# Point mutations in a minibinder against an actinomycete alpha/beta hydrolase

The target was an alpha/beta hydrolase family protein from Actinomycetes.

Target sequence: MADQNRFEADPARVAIVLPGAYYTPARPLLHFARAVLLARGWTVQEVWWEPRALSDRAAASGWVCDQAVAALDQEKAERLLLVGKSLGTFAAPVAVERNLPAIWLTPLCGERHVTGALTATTAPTLLVGGTGDPTWNGDLARSTKAQVLEIPGADHGLETKADPVNSADILREVVATVDGFVARL

Starting binder sequence: MIKEIIELLNSFSDKELEIVFQELEDRVGVFLLSPEEVRDKYVLKWLSQYSEKQQKQILDIVKELAQ

Predicted complex (target, then binder):
Amino acid sequence: MADQNRFEADPARVAIVLPGAYYTPARPLLHFARAVLLARGWTVQEVWWEPRALSDRAAASGWVCDQAVAALDQEKAERLLLVGKSLGTFAAPVAVERNLPAIWLTPLCGERHVTGALTATTAPTLLVGGTGDPTWNGDLARSTKAQVLEIPGADHGLETKADPVNSADILREVVATVDGFVARL
Amino acid sequence: MIKEIIELLNSFSDKELEIVFQELEDRVGVFLLSPEEVRDKYVLKWLSQYSEKQQKQILDIVKELAQ
Repeated sequence: MADQNRFEADPARVAIVLPGAYYTPARPLLHFARAVLLARGWTVQEVWWEPRALSDRAAASGWVCDQAVAALDQEKAERLLLVGKSLGTFAAPVAVERNLPAIWLTPLCGERHVTGALTATTAPTLLVGGTGDPTWNGDLARSTKAQVLEIPGADHGLETKADPVNSADILREVVATVDGFVARL
Repeated sequence: MIKEIIELLNSFSDKELEIVFQELEDRVGVFLLSPEEVRDKYVLKWLSQYSEKQQKQILDIVKELAQ
């Protein structure tokens, strides 16, 4: 049976999607990131995981990196891209080590491994975060070489929960920004 | 504050706890134990990894969801 977590386009270009703990690849941000990637010719490989591996936050960092490495090592594509959401952004050091472009949605800017990687990378990088997200550090993000999209009032889901229509507007802006970033790779 | 969070989390069914964990991640980006681990001793260790400000945010959200 074909891998239902894999969506084929150009086999020479593979994006690896690393989700949150409970923010699965089926949730809106990652659903539309996949749609953009496929429309731009990128094969998409999603990583799906169980939250119980997250009982120790220090161990979660290493575990996410191992998941990212395992997924990357299965690929023979000439072009690789990492897309991470929240927990998945613990893979940022892997992007540095492998000199890979990356899209980090709601990066964990309170985690030294993440912030160290965001500061160190020279590969094309997109950072998206909300000013209502306690894990977001806009000053840090702007100090890096990354393209930065900062959304006023958005929480860690890149939503304004009290205003769902505005949340849809935010989603459109995020998706449009991801599309532009991917087009320039 | 930690004791109150633990009591509230243990008041949820396993199914409800997955919703609580999703909401905590979605709103404030904290990573939570499985429902099984809430019934275990891990909650104190898990909470101790977060600042008092983060613990207050967790408490406020969990109180809201428990209503």

All structures and binding outcomes described here were predicted by a model, and experiments might show something different.

Round 1. W46A, in binder helix 4, made binding more likely by the model and became the incumbent. Neither tryptophan nor alanine kept a stable contact with the target. Elsewhere, binder F31 settled against target A60 and binder L32 against target L54 and D56, while binder Y50 left target R57. The benefit was presumably indirect, with removal of the bulky indole perhaps letting the loop carrying F31 and L32 seat differently.

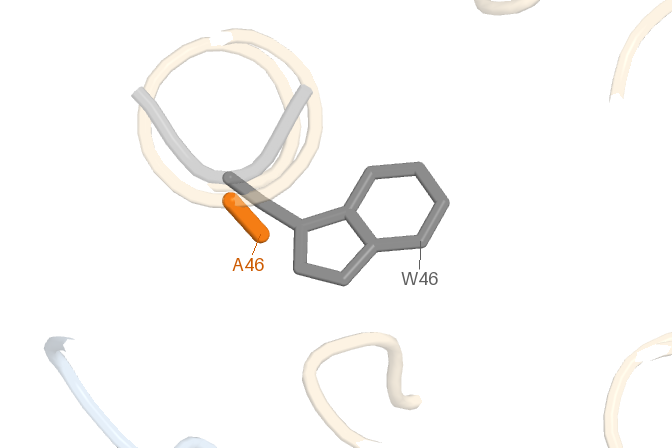
The W46A site, with the old side chain in gray and the new one in orange; target residues, blue in close-ups, are too distant to appear here. Each close-up shows one of several predicted models, with close polar atoms joined by dashes; a bond that most other predictions lack is treated as absent in the text.

Round 2. The binder loop mutation S34W lowered the predicted likelihood of binding and was discarded. Serine had grazed target Y22, R52 and A53, whereas tryptophan grazed only R52. Despite new contacts from binder L32, L33 and K45, binder F31 lost its packing on target F90, and L32 its packing on target L54 and D56. The larger residue may have disturbed the loop while adding little itself.

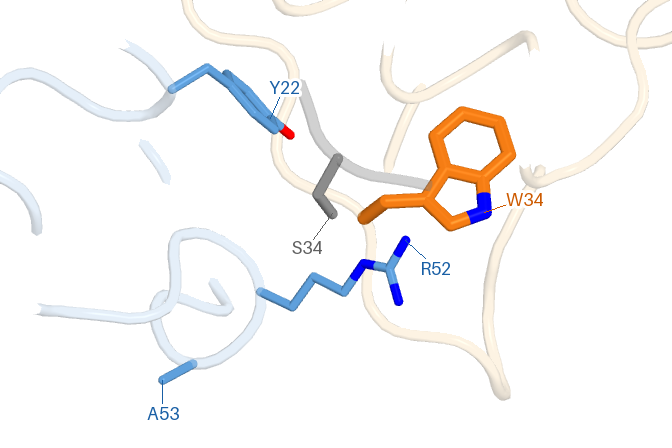
S34W beside target Y22, R52 and A53.

Round 3. With L32F, in the same loop, the design was about as likely to bind, by the model, and the incumbent stayed. Leucine had rested on target L54, D56 and R57, but phenylalanine only skimmed target Y22 and P51, and binder F31 left target A60. New contacts from binder L33 to target R52 and L54, and from binder Y50 to target R57, may have compensated.

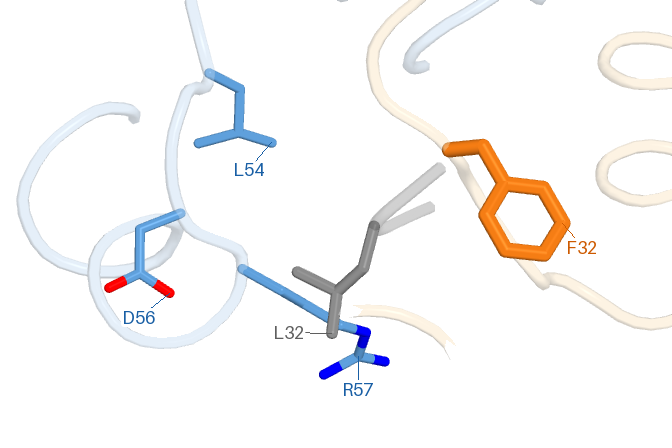
L32F with target L54, D56 and R57.

Round 4. G29Y, in the loop just after binder helix 2, was far less likely to bind, according to the model, and was rejected. Glycine had lain in faint contact with target L108, T135 and H156. The variant could not be placed reliably on the target, so its contacts were unknown. The site plausibly lacked room for a ring, or required a backbone conformation that glycine adopts most easily.

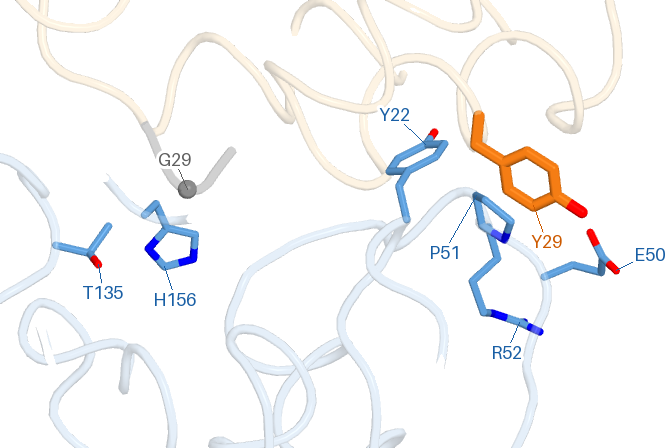
G29Y overlaid on the incumbent's pose, with target Y22, E50, P51, R52, T135 and H156.

Round 5. Q57M, in binder helix 5, left the modelled chance of binding essentially unchanged and was not kept. Methionine packed against target P134, which glutamine had only brushed. A nonpolar side chain suits a proline ring, but this closer contact brought no evident advantage.

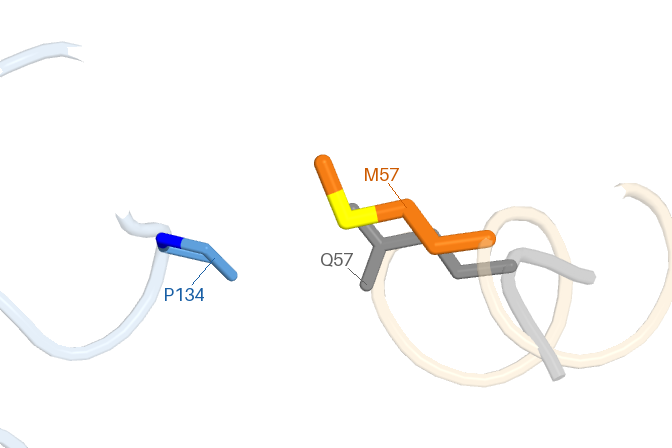
Q57M next to target P134.

Round 6. The model rated the binder loop mutant L33Q about as likely to bind as the incumbent, which was retained. The leucine's backbone hydrogen bond to target Y22 gave way to glutamine packing on target Y22 and P51, plus a main-chain hydrogen bond with target L54. Binder F31 gained packing, but binder E25 lost contacts with target G20 and Y23, and binder D26 its bond to target H156. Gains and losses appeared to cancel.

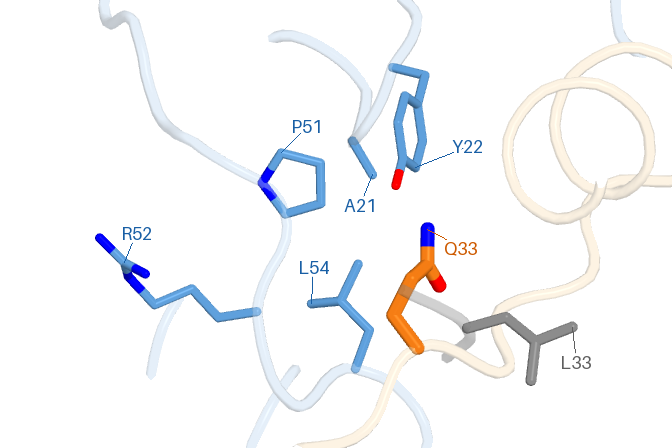
L33Q among target A21, Y22, P51, R52 and L54.

Round 7. Predicted binding became far less likely with G29L, which was dropped. Glycine's light contacts with target L108, T135 and H156 again gave way to a complex too uncertain to interpret. Since an aliphatic side chain fared as badly as an aromatic one, added bulk or lost backbone freedom seemed the likely cause.

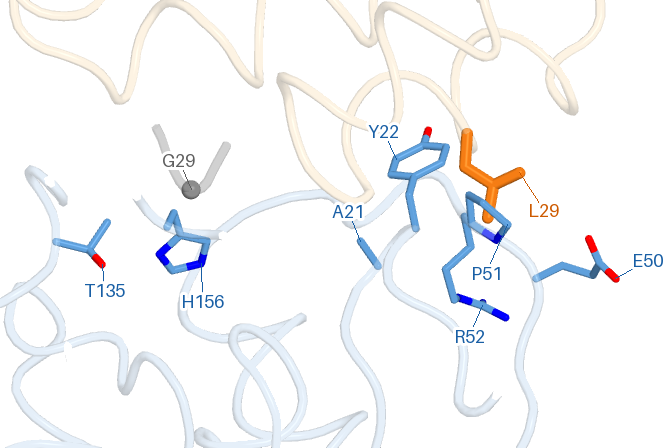
G29L superimposed on the incumbent's pose, with target residues including A21, Y22, T135 and H156.

Round 8. S34L left the design far less likely to bind, by the model, and was set aside. Leucine kept the serine's marginal contacts with target Y22 and R52, but not A53. The binder loop rearranged, gaining some contacts while F31 came off target A60 and F90 and L32 came off target L54. Disturbed loop packing could account for both mutations at this position, although the contacts did not clearly explain why leucine cost more than tryptophan.

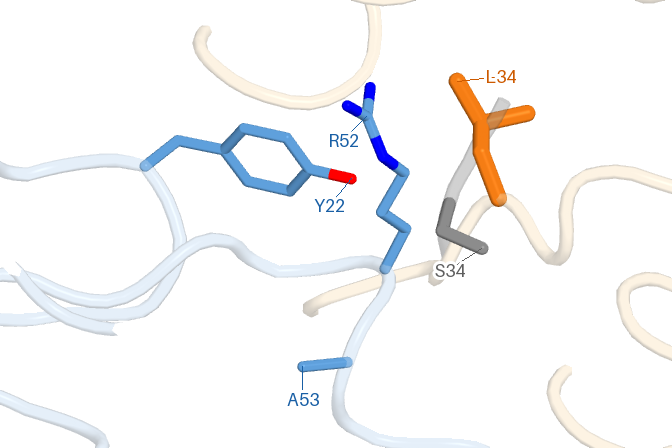
S34L beside target Y22, R52 and A53.

Round 9. E37V, in binder helix 3, raised the predicted likelihood of binding, making W46A+E37V the incumbent. Glutamate had packed on target A53, whereas valine lay loosely near target R52, L54 and S55. Target R52 gained a salt bridge from binder E18 and a hydrogen bond to its backbone from binder S34, and binder L32 shifted from target L54 to S55. As valine made so little contact, removing the long, charged glutamate may have been what helped.

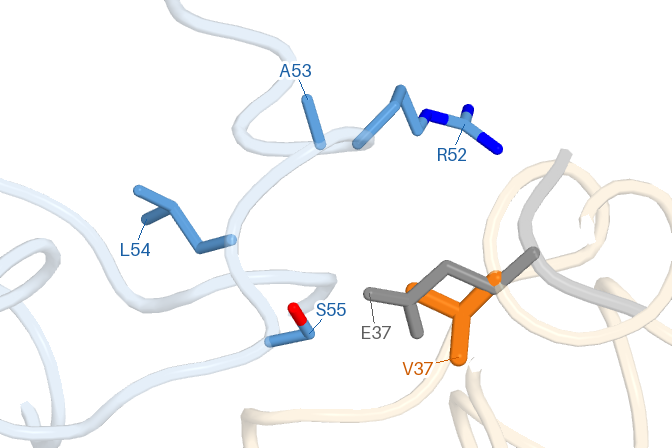
E37V with target R52, A53, L54 and S55.

Round 10. D40S, also in helix 3, made binding neither more nor less likely by the model and was not adopted. Neither residue engaged the target consistently. Binder K45 and A46 gained packing on target D56 and S55, respectively, while the losses included the salt bridge from binder E18 to target R52, which thus seemed dispensable.

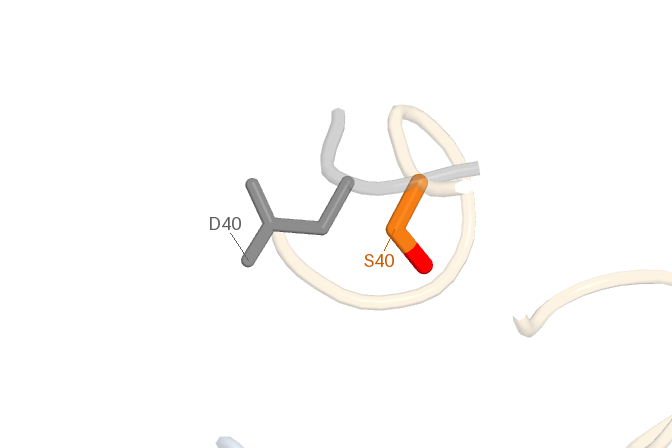
The D40S site, with no target residue near enough to be drawn.

Round 11. The computed likelihood of binding held steady with Y42E, in binder helix 4, and the incumbent remained. Tyrosine and glutamate each only just reached target S55. Tolerance of such different side chains suggested a peripheral position.

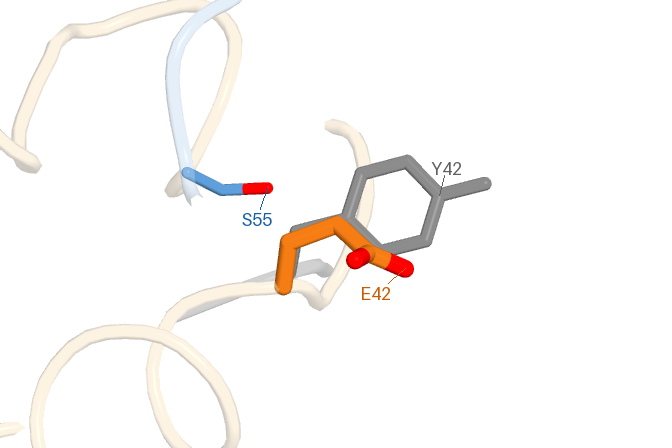
Y42E near target S55.

Round 12. D26T, in binder helix 2, was less likely to bind, by the model, and was rejected. Threonine preserved the main-chain hydrogen bonds with target H156 and G157 but lost the aspartate's salt bridges to target R27 and K161. The neighbouring binder R27 also lost its backbone bond to target H156. A neutral hydroxyl was probably a poor substitute for a carboxylate facing basic residues.

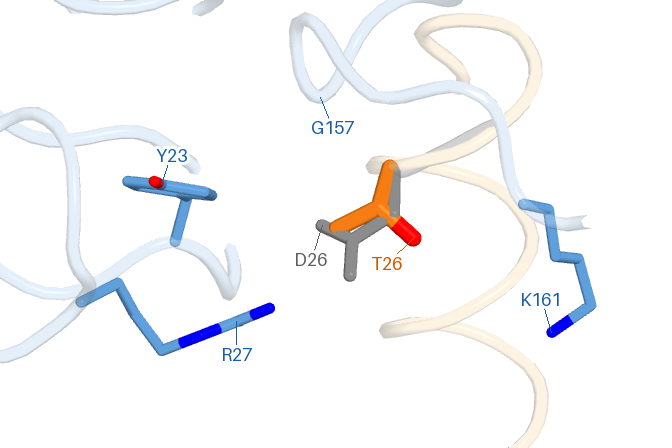
D26T with target Y23, R27, G157 and K161.

Round 13. L32F, now made on W46A+E37V, reduced the modelled chance of binding and was not kept. Phenylalanine retained the leucine's packing on target S55 and D56 and also reached target R57. However, binder Y50 lost its hold on that arginine, and binder F31 left target A60. The ring may have displaced useful contacts without the compensation seen in round 3, so its effect appeared to depend on the background.

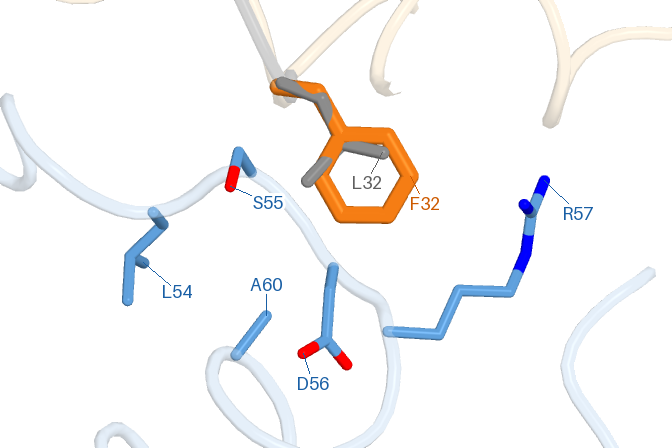
L32F among target L54, S55, D56, R57 and A60.

Round 14. By the model, E25W in binder helix 2 made binding far less likely, and the incumbent stood. Glutamate had nestled against target G20, A21 and Y22 while hydrogen bonding to the backbone of A21, Y22 and Y23. Tryptophan kept only the packing on Y22, and binder F21 and L33 lost their contacts with that tyrosine. A carboxylate can accept hydrogen bonds from successive backbone amides and an indole cannot, which probably explained much of the loss.

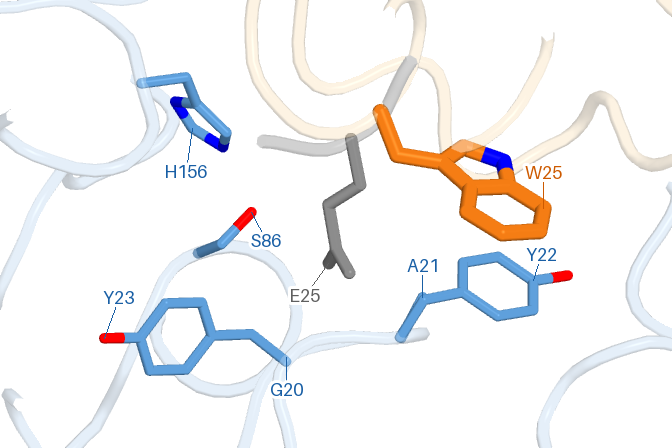
E25W with target G20, A21, Y22, Y23, S86 and H156.

Round 15. V28Q, at the end of binder helix 2, was predicted to be about equally likely to bind and was not carried forward. Glutamine leaned on target P134 as valine had, perhaps through its methylene groups. Polar contacts from binder E18 and S34 to target R52, and from binder R27 to target H156, disappeared at no evident cost.

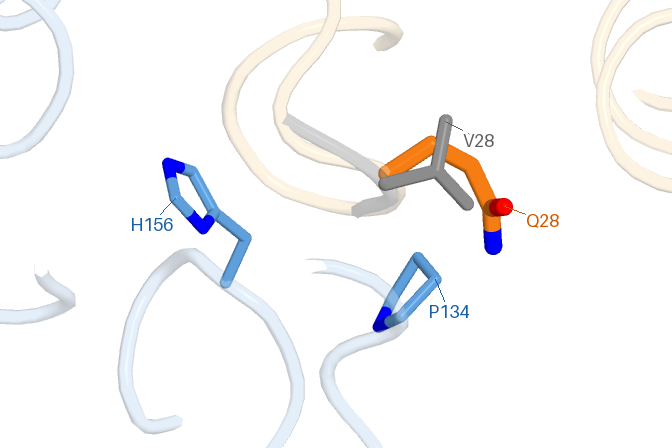
V28Q beside target P134 and H156.

Round 16. With D26V, the model found binding less likely, and the mutation was discarded. Valine kept the main-chain bonds with target H156 and G157 and added packing on target Y23, but could not form salt bridges with target R27 and K161. Binder R27 and Y50 also lost contacts. Together with D26T, this pointed to the negative charge as the aspartate's useful feature.

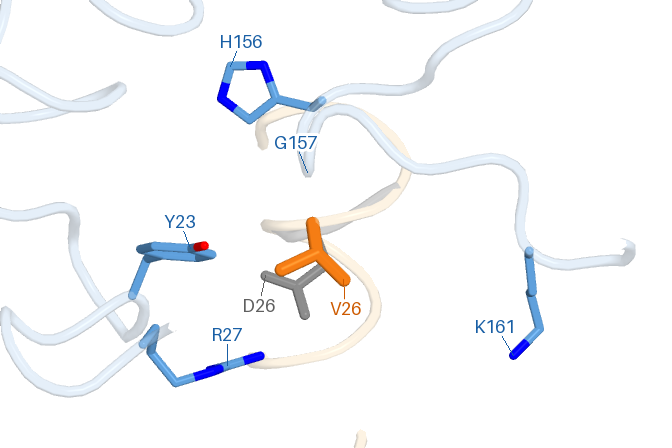
D26V with target Y23, R27, H156, G157 and K161.

Round 17. G29S made predicted binding less likely and was not retained. Serine pressed against target T135 and H156, which glycine had only grazed, while binder R27 lost its backbone bond to H156 and binder V28 left target P134. The penalty was smaller than for tyrosine or leucine, consistent with a tight site where even a small side chain disturbs its neighbours.

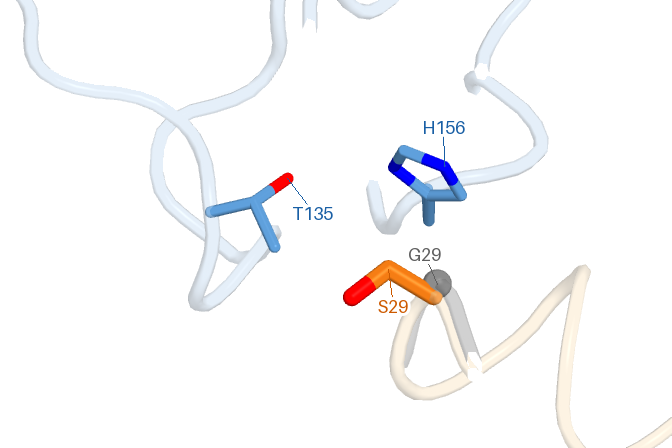
G29S next to target T135 and H156.

Round 18. V37S left the design about as likely to bind, by the model, and the incumbent was kept. Serine brushed target A53 in place of the valine's light contacts with target R52, L54 and S55. Binder E18 and S34 lost their interactions with R52, while binder F31 gained packing on target E111 and binder L32 on L54. The similar showing of valine and serine supported the inference that the gain in round 9 came from removing glutamate.

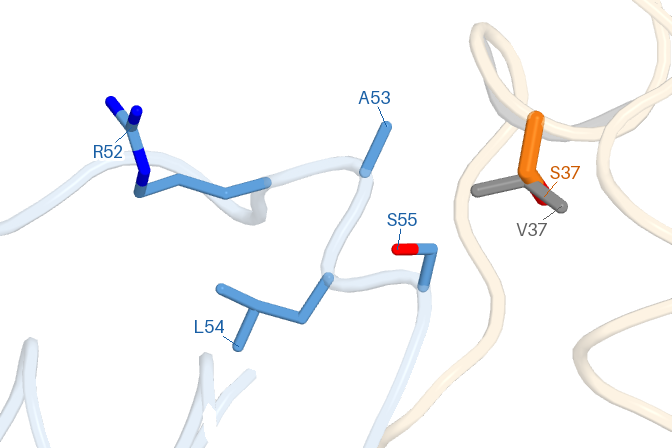
V37S with target R52, A53, L54 and S55.

The best design of the series was W46A+E37V. It had a confidently predicted interface and was, by the model, far more likely to bind than the starting design.

Final binder sequence: MIKEIIELLNSFSDKELEIVFQELEDRVGVFLLSPEVVRDKYVLKALSQYSEKQQKQILDIVKELAQ

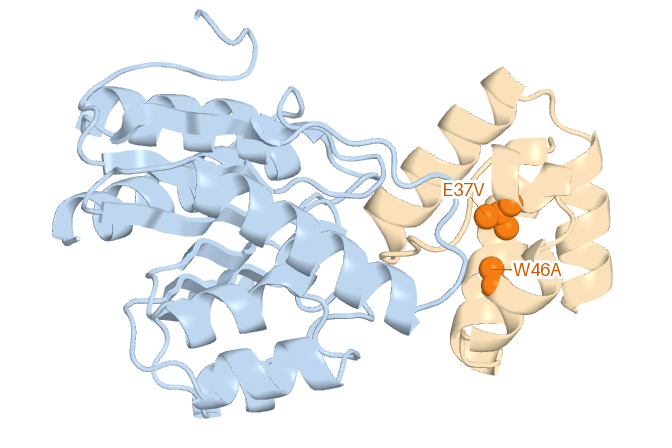
The whole final complex, with the target in pale blue, the binder in pale orange and the side chains changed by W46A+E37V as orange spheres.

Against this target, the predictions favored acidic side chains at binder positions 25 and 26. E25 hydrogen bonded to the backbone of target A21, Y22 and Y23, and D26 paired with target R27 and K161 while its main chain bonded to target H156 and G157. In the following binder loop, they favored glycine at 29 and serine at 34, with leucine at 32 matching or bettering phenylalanine. Binder F31 supplied hydrophobic packing on target A60, L87, F90 and L108, although it was never varied.

At positions with little direct contact, the model preferred alanine to tryptophan at binder 46 and a short, uncharged residue to glutamate at 37. It was indifferent to the mutations tried at binder 28, 33, 40, 42 and 57. The predictions argued against neutralizing D26 or putting a bulky hydrophobic residue at 25 or 34, and against every side chain tried at 29, especially the large ones.